# A helical minibinder against a Mor transcription activator family protein

The starting design is a 71-residue minibinder that lays its second and third helices against a Mor transcription activator family protein from Comamonadaceae.

Target sequence: MESVNENSAEISTKLDVAQRLSSVPVTEDVVAYTLACVLALAPRTSAAMVQTVERQVRDVFGGDEVWVASAAAQLRADRDQKIRRDYLAGERLELLQRRYSLSKRRLLQIVKS

Starting binder: DEEEKIEKMIDKVEKELEEKGIKASKEKVEKAVYIFYMIAEFIKDEISPEEFRAFLKAALYIIVKFLEKQQ

Predicted complex (target, then binder):
């Protein structure tokens, strides 16, 4: 175990993951496919746990599957609206950078639109 | 942080799809990336740290493989 372990371990890990996942059937259902990959990488995982996770994920997305991308867009739009409101109320730009975890450049782009 | 990680993965997926000549809408790419990391959050305490790390390292492979099938 005295060989160069960094490069060999990384190459081995990539090949091992691809080999372990190559036999997993790819379906048109990303939730089902991804959980099948979890089982391939964690074979001691109980089927009950996987079914519970599947149910939880589908409850979040299954009731509003259209909402995944639009939910992210809505959250960004809501954030930007709050940023604009805070800016117009006279709040300091430095405070807004900290509050919203954004660069000064990004904030200025938001408030100018 | 979570948003930045998701954006970086979206960029990686789009780049890989373009290199492979695979057409997928930005909406489909975003949906697949969000679902992958949602599953990651639900399983991270349910499998070993080593297994979880392997799953995270497989993110690009899993997402791209799924989107290839959608062609």
């Amino acid at each position: 175990m005295e060989s160069v372990n960094e490069n060999s371990a990384e190459i081995s890990t990539k090949l091992d993951v691809a080999q372990r996942l190559s036999s997993v059937p790819v379906t048109e259902d990303v939730v089902a496919y991804t959980l099948a990959c979890v089982l391939a990488l964690a074979p001691r995982t109980s089927a009950a746990m996987v079914q519970t996770v599947e149910r939880q994920v589908r409850d979040v997305f299954g009731g509003d599957e259209v909402w995944v991308a639009s939910a992210a867009a809505q959250l960004r739009a809501d954030r930007d609206q709050k940023i604009r409101r805070d800016y117009l109320a006279g709040e300091r730009l430095e405070l807004l950078q900290r509050r919203y975890s954004l660069s000064k450049r990004r904030l200025l782009q938001i408030v100018k639109s | 942080d979570e948003e930045e990680k998701i954006e970086k993965m979206i960029d990686k997926v789009e780049k890989e799809l373009e290199e492979k000549g695979i057409k997928a809408s930005k909406e489909k790419v975003e949906k697949a990336v969000y679902i992958f990391y949602m599953i990651a959050e639900f399983i991270k305490d349910e499998i070993s740290p080593e297994e979880f790390r392997a799953f995270l390292k497989a993110a690009l492979y899993i997402i791209v493989k799924f989107l290839e099938k959608q062609q």

All structures and binding outcomes here are computed, and none is measured.

On helix 2, binder Ile35, Ile39, Phe42 and Ile43 cover a largely hydrophobic surface that includes target Val30, Leu35, Val38, Val53, Val57 and Phe61. On helix 3, binder Phe55 meets target Thr34, Val38 and Leu41, while binder Ile62 sits among target Leu21, Tyr33, Thr34 and Cys37. Farther along, binder Phe66 lies against target residues 28 to 30 and Tyr33. Every swap below is made in the binder.

## The connecting loop and its flanking helices

Problem: What happens to predicted affinity when glutamate 30 to proline and isoleucine 47 to valine enter the starting design?

Solution: It holds steady, and the starting design stays. Binder Val47 touches target Ala42 as isoleucine does, so this loop contact seems content with a smaller side chain. Binder Pro30 only grazes target Trp67, where glutamate has no lasting contact.

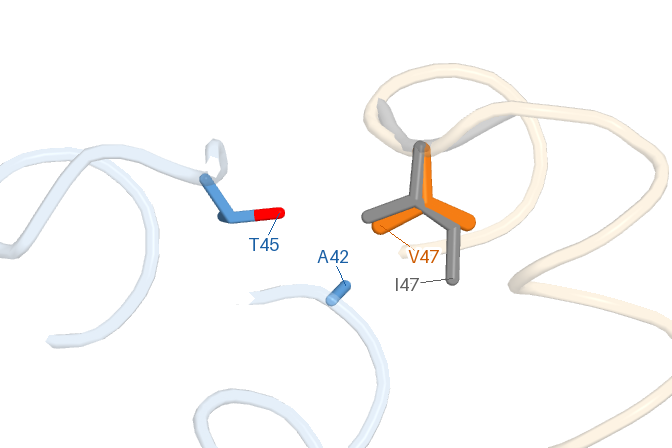
Isoleucine 47 to valine near target Ala42 and Thr45, with the old binder laid onto the new pose, the old side chain gray, the new one orange and target residues blue. In every panel, a dashed line is a polar contact in that particular model; the text counts only contacts that most of the models share.

Problem: Determine whether the variant with tyrosine 34 to arginine, methionine 38 to lysine and phenylalanine 66 to tyrosine retains, exceeds or falls short of the starting design's predicted binding.

Solution: It exceeds it, and all three swaps carry forward. Binder Tyr66 keeps most of phenylalanine's packing and adds a hydrogen bond to the backbone of target Glu28, while binder Gln70 gains one to the backbone of target Thr27. Binder Arg34 and Lys38 both rest on target Phe61, which Tyr34 only brushes; their long carbon stems can cover a ring while their charges stay wet. The credit cannot be divided among the swaps.

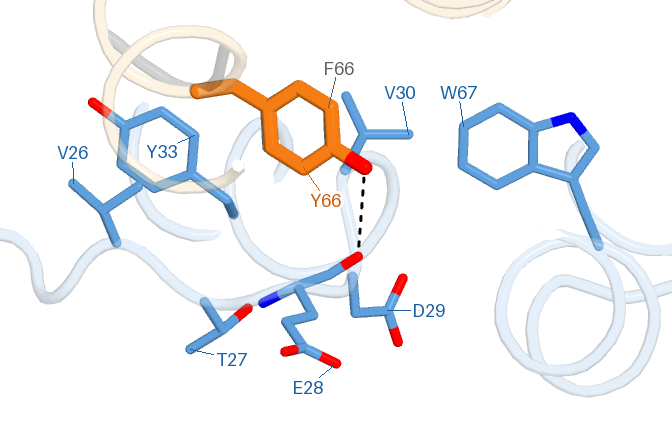
Phenylalanine 66 to tyrosine near target Glu28, Val30 and Tyr33, with the old binder laid onto the new pose.

Problem: Should we expect glutamate 50 to histidine, phenylalanine 55 to leucine and lysine 69 to leucine to weaken binding relative to the best design so far?

Solution: Yes, greatly, and no reliable complex emerges. Binder Glu50 has no steady contact to lose, and Lys69 touches only target Val26. The likelier cost is at binder position 55, where leucine may not span target Thr34, Val38 and Leu41 as the ring does.

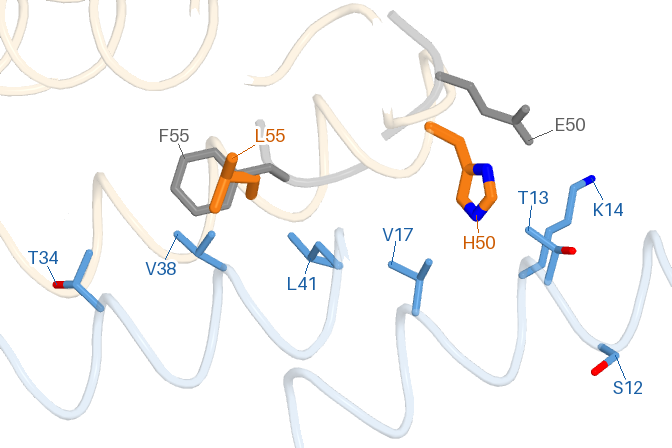
Phenylalanine 55 to leucine and glutamate 50 to histidine, with target Val17, Thr34, Val38 and Leu41.

## The hydrophobic middle of the interface

Problem: How does predicted affinity respond to arginine 34 to isoleucine, isoleucine 39 to lysine and tyrosine 61 to tryptophan?

Solution: It falls sharply, and the binder's placement becomes uncertain. Binder Ile39 normally nestles against target Thr34, Leu35 and Val57, so lysine would plausibly bury a charge without a partner. The other swaps, facing target Phe61 and Leu21, may contribute.

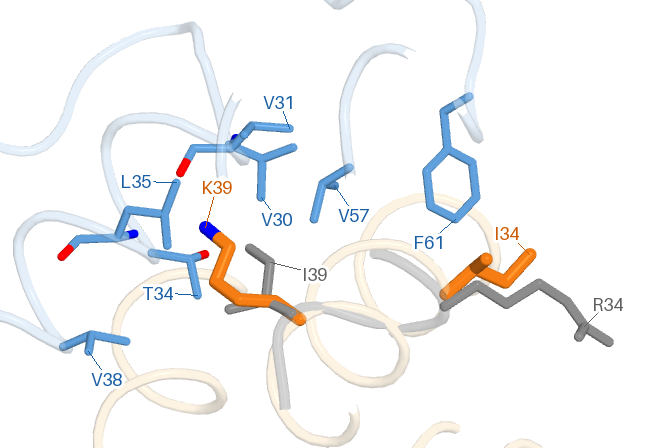
Isoleucine 39 to lysine and arginine 34 to isoleucine, laid onto the earlier pose beside target Leu35, Val57 and Phe61.

Problem: With isoleucine 43 to glycine, tyrosine 61 to phenylalanine and tyrosine 66 to arginine, does predicted binding retain, exceed or fall short of that of the best design so far?

Solution: It falls far short, with no dependable pose. Glycine removes the side chain covering target Val38 and Val53, and tends to loosen a helix. Arginine gives up the ring that lies on target Val30 and Tyr33. Either could matter more than the hydroxyl lost at binder position 61.

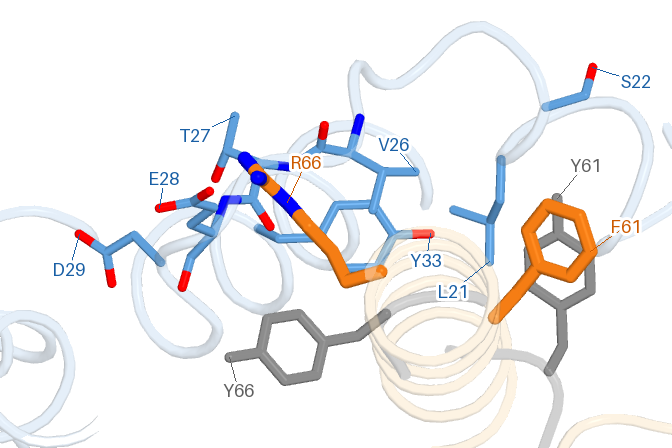
Tyrosine 66 to arginine and tyrosine 61 to phenylalanine, laid onto the earlier pose beside target Leu21, Glu28 and Tyr33.

Problem: Should the variant with phenylalanine 42 to aspartate and glutamate 46 to lysine bind worse than the best design so far?

Solution: Yes, it is predicted to bind far worse and finds no settled position. Binder Phe42 covers target Val53, Gln56, Val57 and Val60, a mostly greasy patch that probably cannot repay the cost of stripping water from aspartate. The charge reversal beside target Met49 is not tested separately.

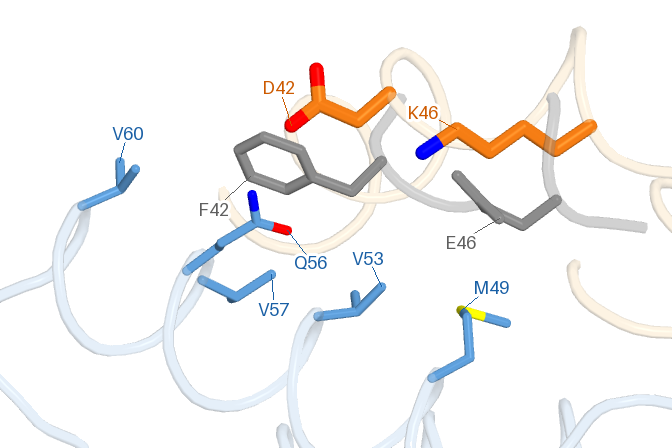
Phenylalanine 42 to aspartate and glutamate 46 to lysine, laid onto the earlier pose beside target Met49, Val53 and Val57.

Problem: What happens to computed affinity with phenylalanine 42 to leucine, isoleucine 47 to glutamate and isoleucine 62 to valine?

Solution: It drops steeply, leaving no trustworthy pose. Binder position 42 shrinks but stays hydrophobic, while glutamate brings a charge next to target Ala42. Valine shortens the side chain that reaches target Leu21, Tyr33, Thr34 and Cys37, perhaps leaving a gap. This variant alone cannot separate those effects.

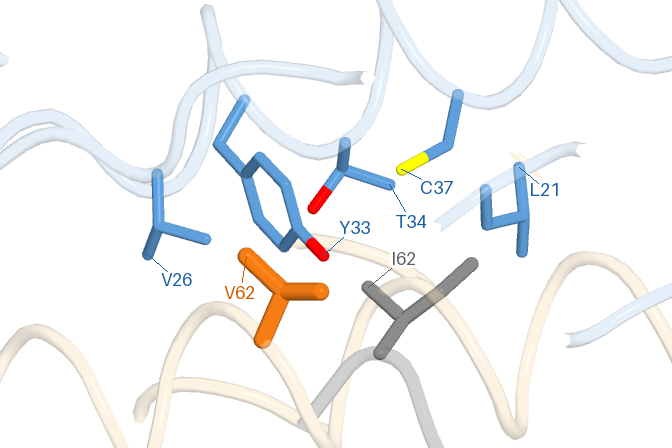
Isoleucine 62 to valine, laid onto the earlier pose beside target Leu21, Tyr33 and Cys37.

Problem: Determine how predicted binding compares with the best design so far after isoleucine 39 to leucine, glutamate 46 to tryptophan and phenylalanine 55 to asparagine.

Solution: It falls well short, and the complex is poorly defined. Small, polar asparagine seems a poor cover for target Val38 and Leu41. Leucine also changes the branching against target Thr34 and Leu35, and tryptophan adds bulk beside target Met49, so the damage may be shared.

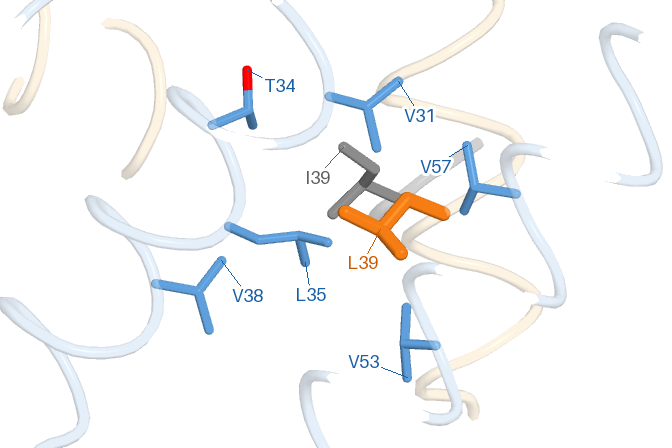
Isoleucine 39 to leucine, laid onto the earlier pose beside target Thr34, Leu35 and Val57.

Problem: Do arginine 34 to tyrosine, isoleucine 35 to arginine and isoleucine 62 to leucine leave predicted binding worse than in the best design so far?

Solution: Yes, much worse, without a credible pose. Binder Tyr34 is compatible with the starting complex, so suspicion falls on the other swaps. Arginine puts a charge against target Val30, Val31 and Phe61, and leucine may fit the site at target Tyr33 and Cys37 less snugly than isoleucine.

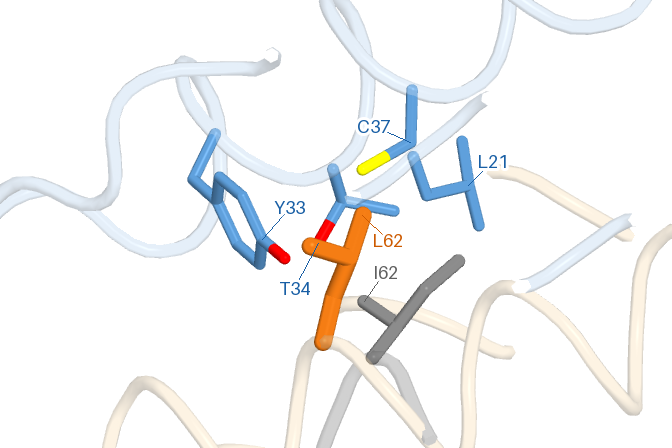
Isoleucine 62 to leucine, laid onto the earlier pose beside target Leu21, Tyr33 and Cys37.

## The surface around target Val30

Problem: What do arginine 34 to isoleucine and tyrosine 66 to histidine do to predicted affinity?

Solution: It falls a long way, and the binder cannot be placed with confidence. Histidine is smaller and more polar than tyrosine, so it may neither cover target Val30 and Tyr33 nor reach the Glu28 backbone. Isoleucine may also lose binder Arg34's contact with target Phe61.

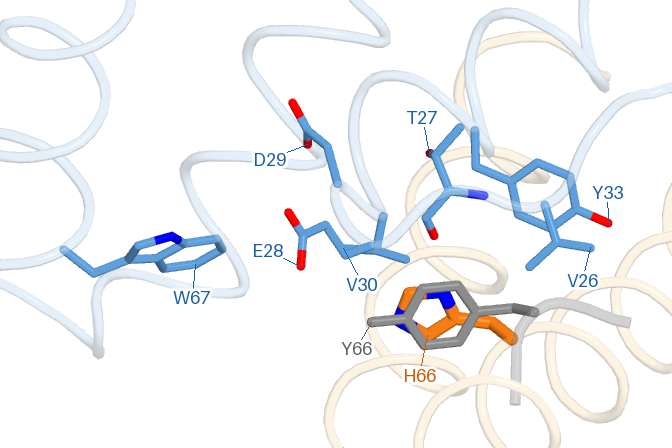
Tyrosine 66 to histidine near target Glu28, Val30 and Tyr33.

Problem: Does the variant with lysine 31 to arginine and tyrosine 66 to leucine match, exceed or fall short of the best design so far in modelled binding?

Solution: It falls far short, and the binder shifts. Binder Leu66 still touches target Val30 and Tyr33, but the hydrogen bond to target Glu28 disappears, as does binder Gln70's bond to target Thr27. Binder Arg31 leaves lysine's contact with target Trp67 and merely skims target Phe61 and Val66. Hydrophobicity alone appears insufficient at binder position 66.

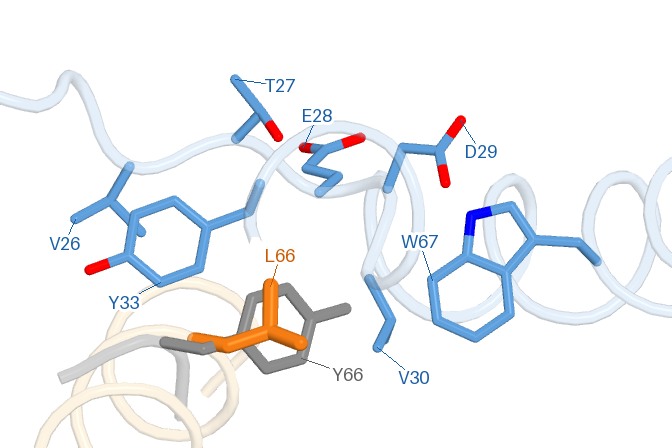
Tyrosine 66 to leucine near target Thr27, Glu28, Val30 and Tyr33.

Problem: Should we expect weaker binding from lysine 31 to methionine, isoleucine 35 to glutamine and tyrosine 61 to methionine?

Solution: Yes, far weaker than the best design so far, with no convincing pose. The methionines alter contacts with target Trp67 and Leu21. Glutamine sets a polar amide against target Val30, Val31 and Phe61, echoing the arginine variant and suggesting that binder position 35 needs a nonpolar side chain.

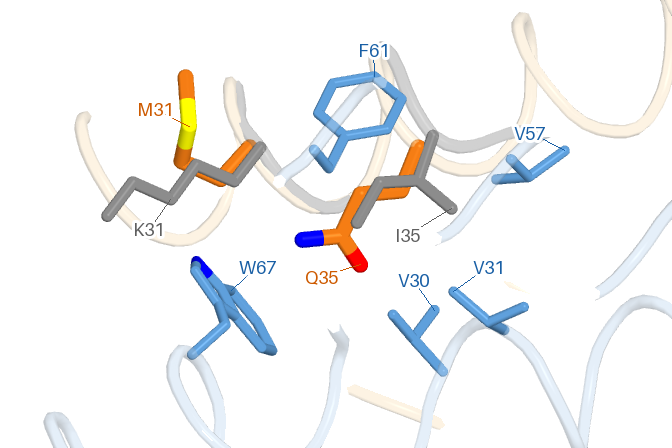
Isoleucine 35 to glutamine and lysine 31 to methionine, laid onto the earlier pose beside target Val30, Phe61 and Trp67.

## Core and rim along both helices

Problem: What happens to predicted affinity with phenylalanine 42 to leucine and alanine 58 to serine?

Solution: It rises, and both swaps join the best design so far. Binder Leu42 keeps target Val53 and Gln56 but releases Val57 and Val60, and binder Ile39 also loses target Val57. Binder Ser58, like alanine, only grazes target Val17, Leu21 and Leu41. These contacts do not explain the gain. Leucine is evidently acceptable, however, so the earlier Leu42 variant probably suffers from its swaps at 47 or 62.

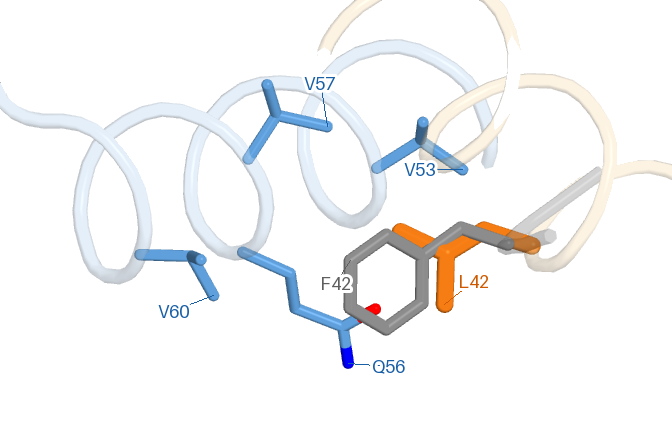
Phenylalanine 42 to leucine near target Val53, Gln56, Val57 and Val60.

Problem: Determine whether isoleucine 35 to valine, tyrosine 61 to threonine and glutamine 70 to asparagine retain, raise or lower the predicted binding of the best design so far.

Solution: They retain it, and none carries forward. Binder Val35 keeps isoleucine's partners, and Asn70 keeps the bond to the target Thr27 backbone. Binder Thr61 lets go of target Leu21, suggesting that contact is dispensable, although new salt bridges from binder Glu7 to target Arg79 and Arg106 could compensate.

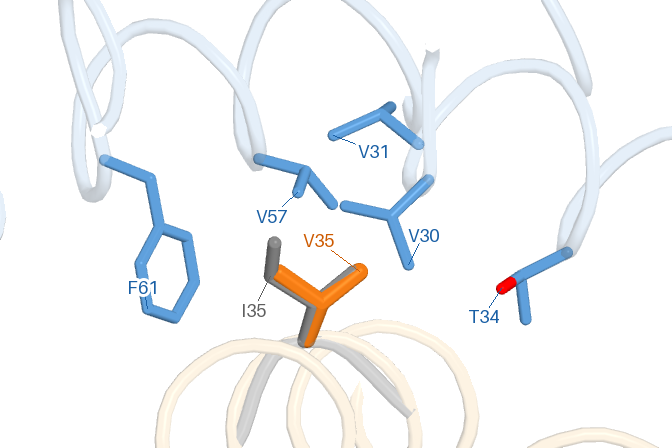
Isoleucine 35 to valine near target Val30, Val31 and Phe61, with the old binder laid onto the new pose.

Problem: Should the variant with glutamate 46 to isoleucine and phenylalanine 55 to valine bind worse than the best design so far?

Solution: Yes, it is predicted to bind worse. Binder Ile46 still touches target Met49, though binder Ile43 no longer does. Binder Val55 keeps target Val38 and Leu41 but misses Thr34, supporting the idea that this site needs the ring's reach.

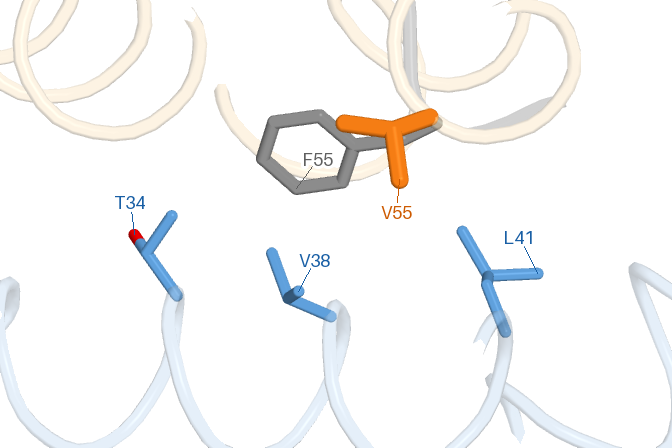
Phenylalanine 55 to valine near target Thr34, Val38 and Leu41.

Problem: Where does computed affinity go with isoleucine 35 to valine, arginine 53 to aspartate and glutamine 70 to asparagine?

Solution: It holds steady, so the best design so far stays. Binder Val35 and Asn70 again preserve the old contacts, and binder Glu7 again pairs with target Arg79. Binder position 53 has no stable target partner with either charge, which probably explains its tolerance.

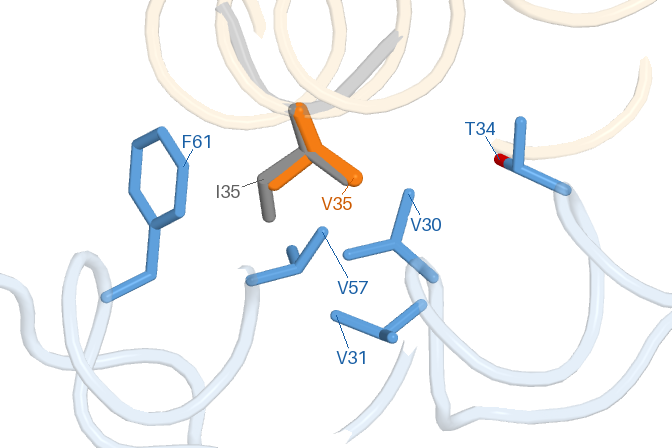
Isoleucine 35 to valine near target Val30, Val31 and Phe61, with the old binder laid onto the new pose.

Problem: Does predicted binding match, exceed or fall short of the best design so far after isoleucine 35 to valine, isoleucine 39 to valine and phenylalanine 55 to asparagine?

Solution: It falls short, and the binder moves. Binder Asn55 loses target Thr34, and binder Ile43 loses target Val53. Binder Val35 picks up target Thr34, binder Val39 picks up target Val38, and outlying salt bridges form, but these do not compensate. Since Val35 is tolerated elsewhere, the swaps at 39 and 55 are likelier causes.

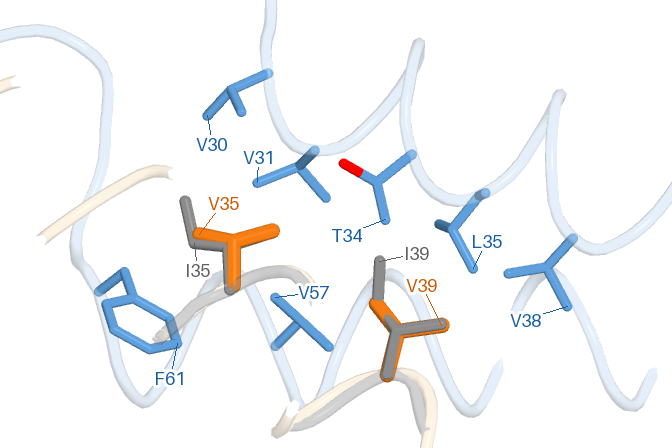
Isoleucine 35 to valine and isoleucine 39 to valine near target Thr34, Leu35 and Val38, with the old binder laid onto the new pose.

Problem: Should glutamate 46 to proline, isoleucine 62 to valine and tyrosine 66 to alanine be expected to weaken binding?

Solution: Yes, severely compared with the best design so far, and no clear pose remains. Both helix 3 swaps withdraw bulk from target Tyr33, and alanine cannot make tyrosine's hydrogen bond to target Glu28. Proline may also distort the end of helix 2 beside target Met49.

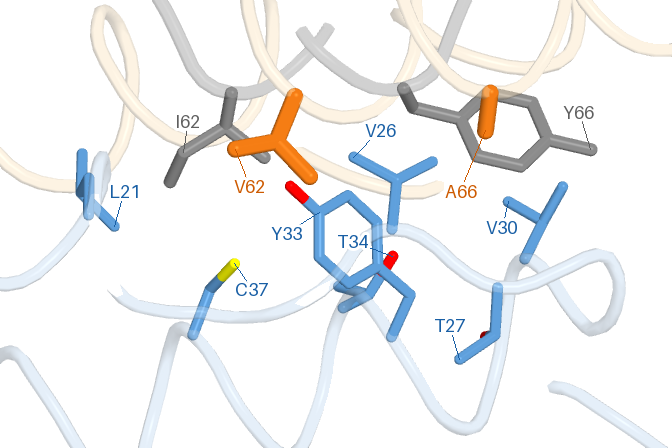
Tyrosine 66 to alanine and isoleucine 62 to valine near target Leu21, Val30, Tyr33 and Cys37.

Problem: What happens to predicted affinity with leucine 42 to asparagine, glutamate 51 to methionine and lysine 69 to phenylalanine?

Solution: It falls, and the pose shifts. Binder Asn42 keeps target Val53 but loses Gln56, while binder Met51 touches target Ala42 as glutamate does. Binder Phe69 spreads from target Val26 onto Thr27 and Glu28, and binder Gln70 loses its bond to target Thr27. A polar residue at 42 and crowding near the target loop are both plausible causes.

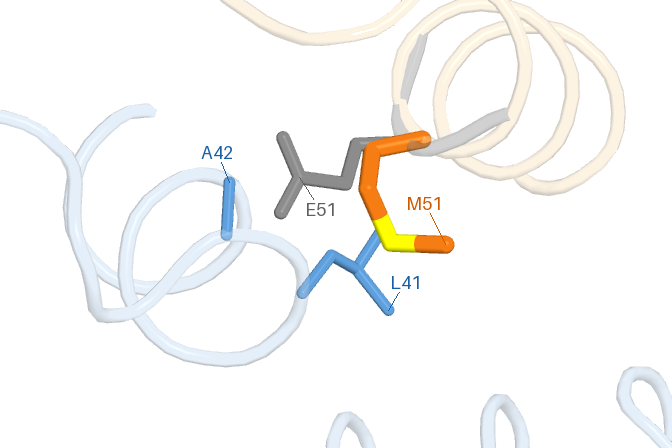
Glutamate 51 to methionine near target Leu41 and Ala42, with the old binder laid onto the new pose.

## What the target asks of a binder

The best design overall carries tyrosine 34 to arginine, methionine 38 to lysine, phenylalanine 42 to leucine, alanine 58 to serine and phenylalanine 66 to tyrosine. It is predicted to bind better than the starting design, with a confidently modelled interface.

Final binder: DEEEKIEKMIDKVEKELEEKGIKASKEKVEKAVRIFYKIAELIKDEISPEEFRAFLKSALYIIVKYLEKQQ

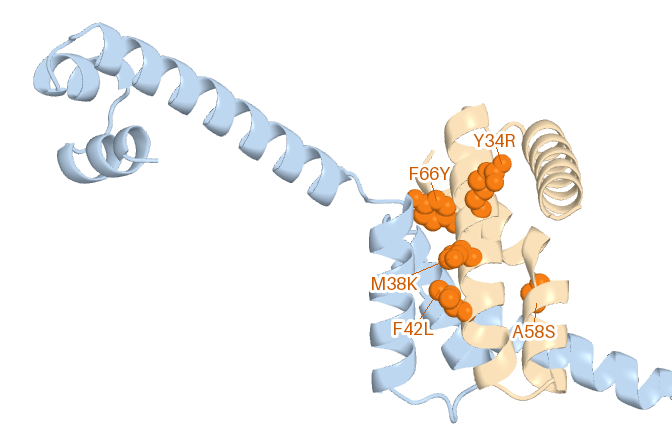
The final complex, with the target pale blue, the binder pale orange and side chains that differ from the start shown as orange spheres.

The predictions favor a continuous hydrophobic face, although the swaps come in groups and each position's role is inferred. On binder helix 2, that means isoleucine or valine at 35, isoleucine at 39 and 43, and leucine or phenylalanine at 42. On helix 3, it means phenylalanine at 55 across target Thr34, Val38 and Leu41, and isoleucine at 62 against target Tyr33 and Cys37.

At the edges, the predictions favor binder Tyr66 and an amide at 70, which hydrogen-bond to the backbone of target Glu28 and Thr27. Long, charged side chains at binder positions 34 and 38 suit target Phe61, and positions 53 and 61 appear more forgiving. The predictions argue against charged or polar residues at binder positions 35, 39 and 42, glycine at 43, smaller side chains at 55 or 66, and even conservative swaps at 62.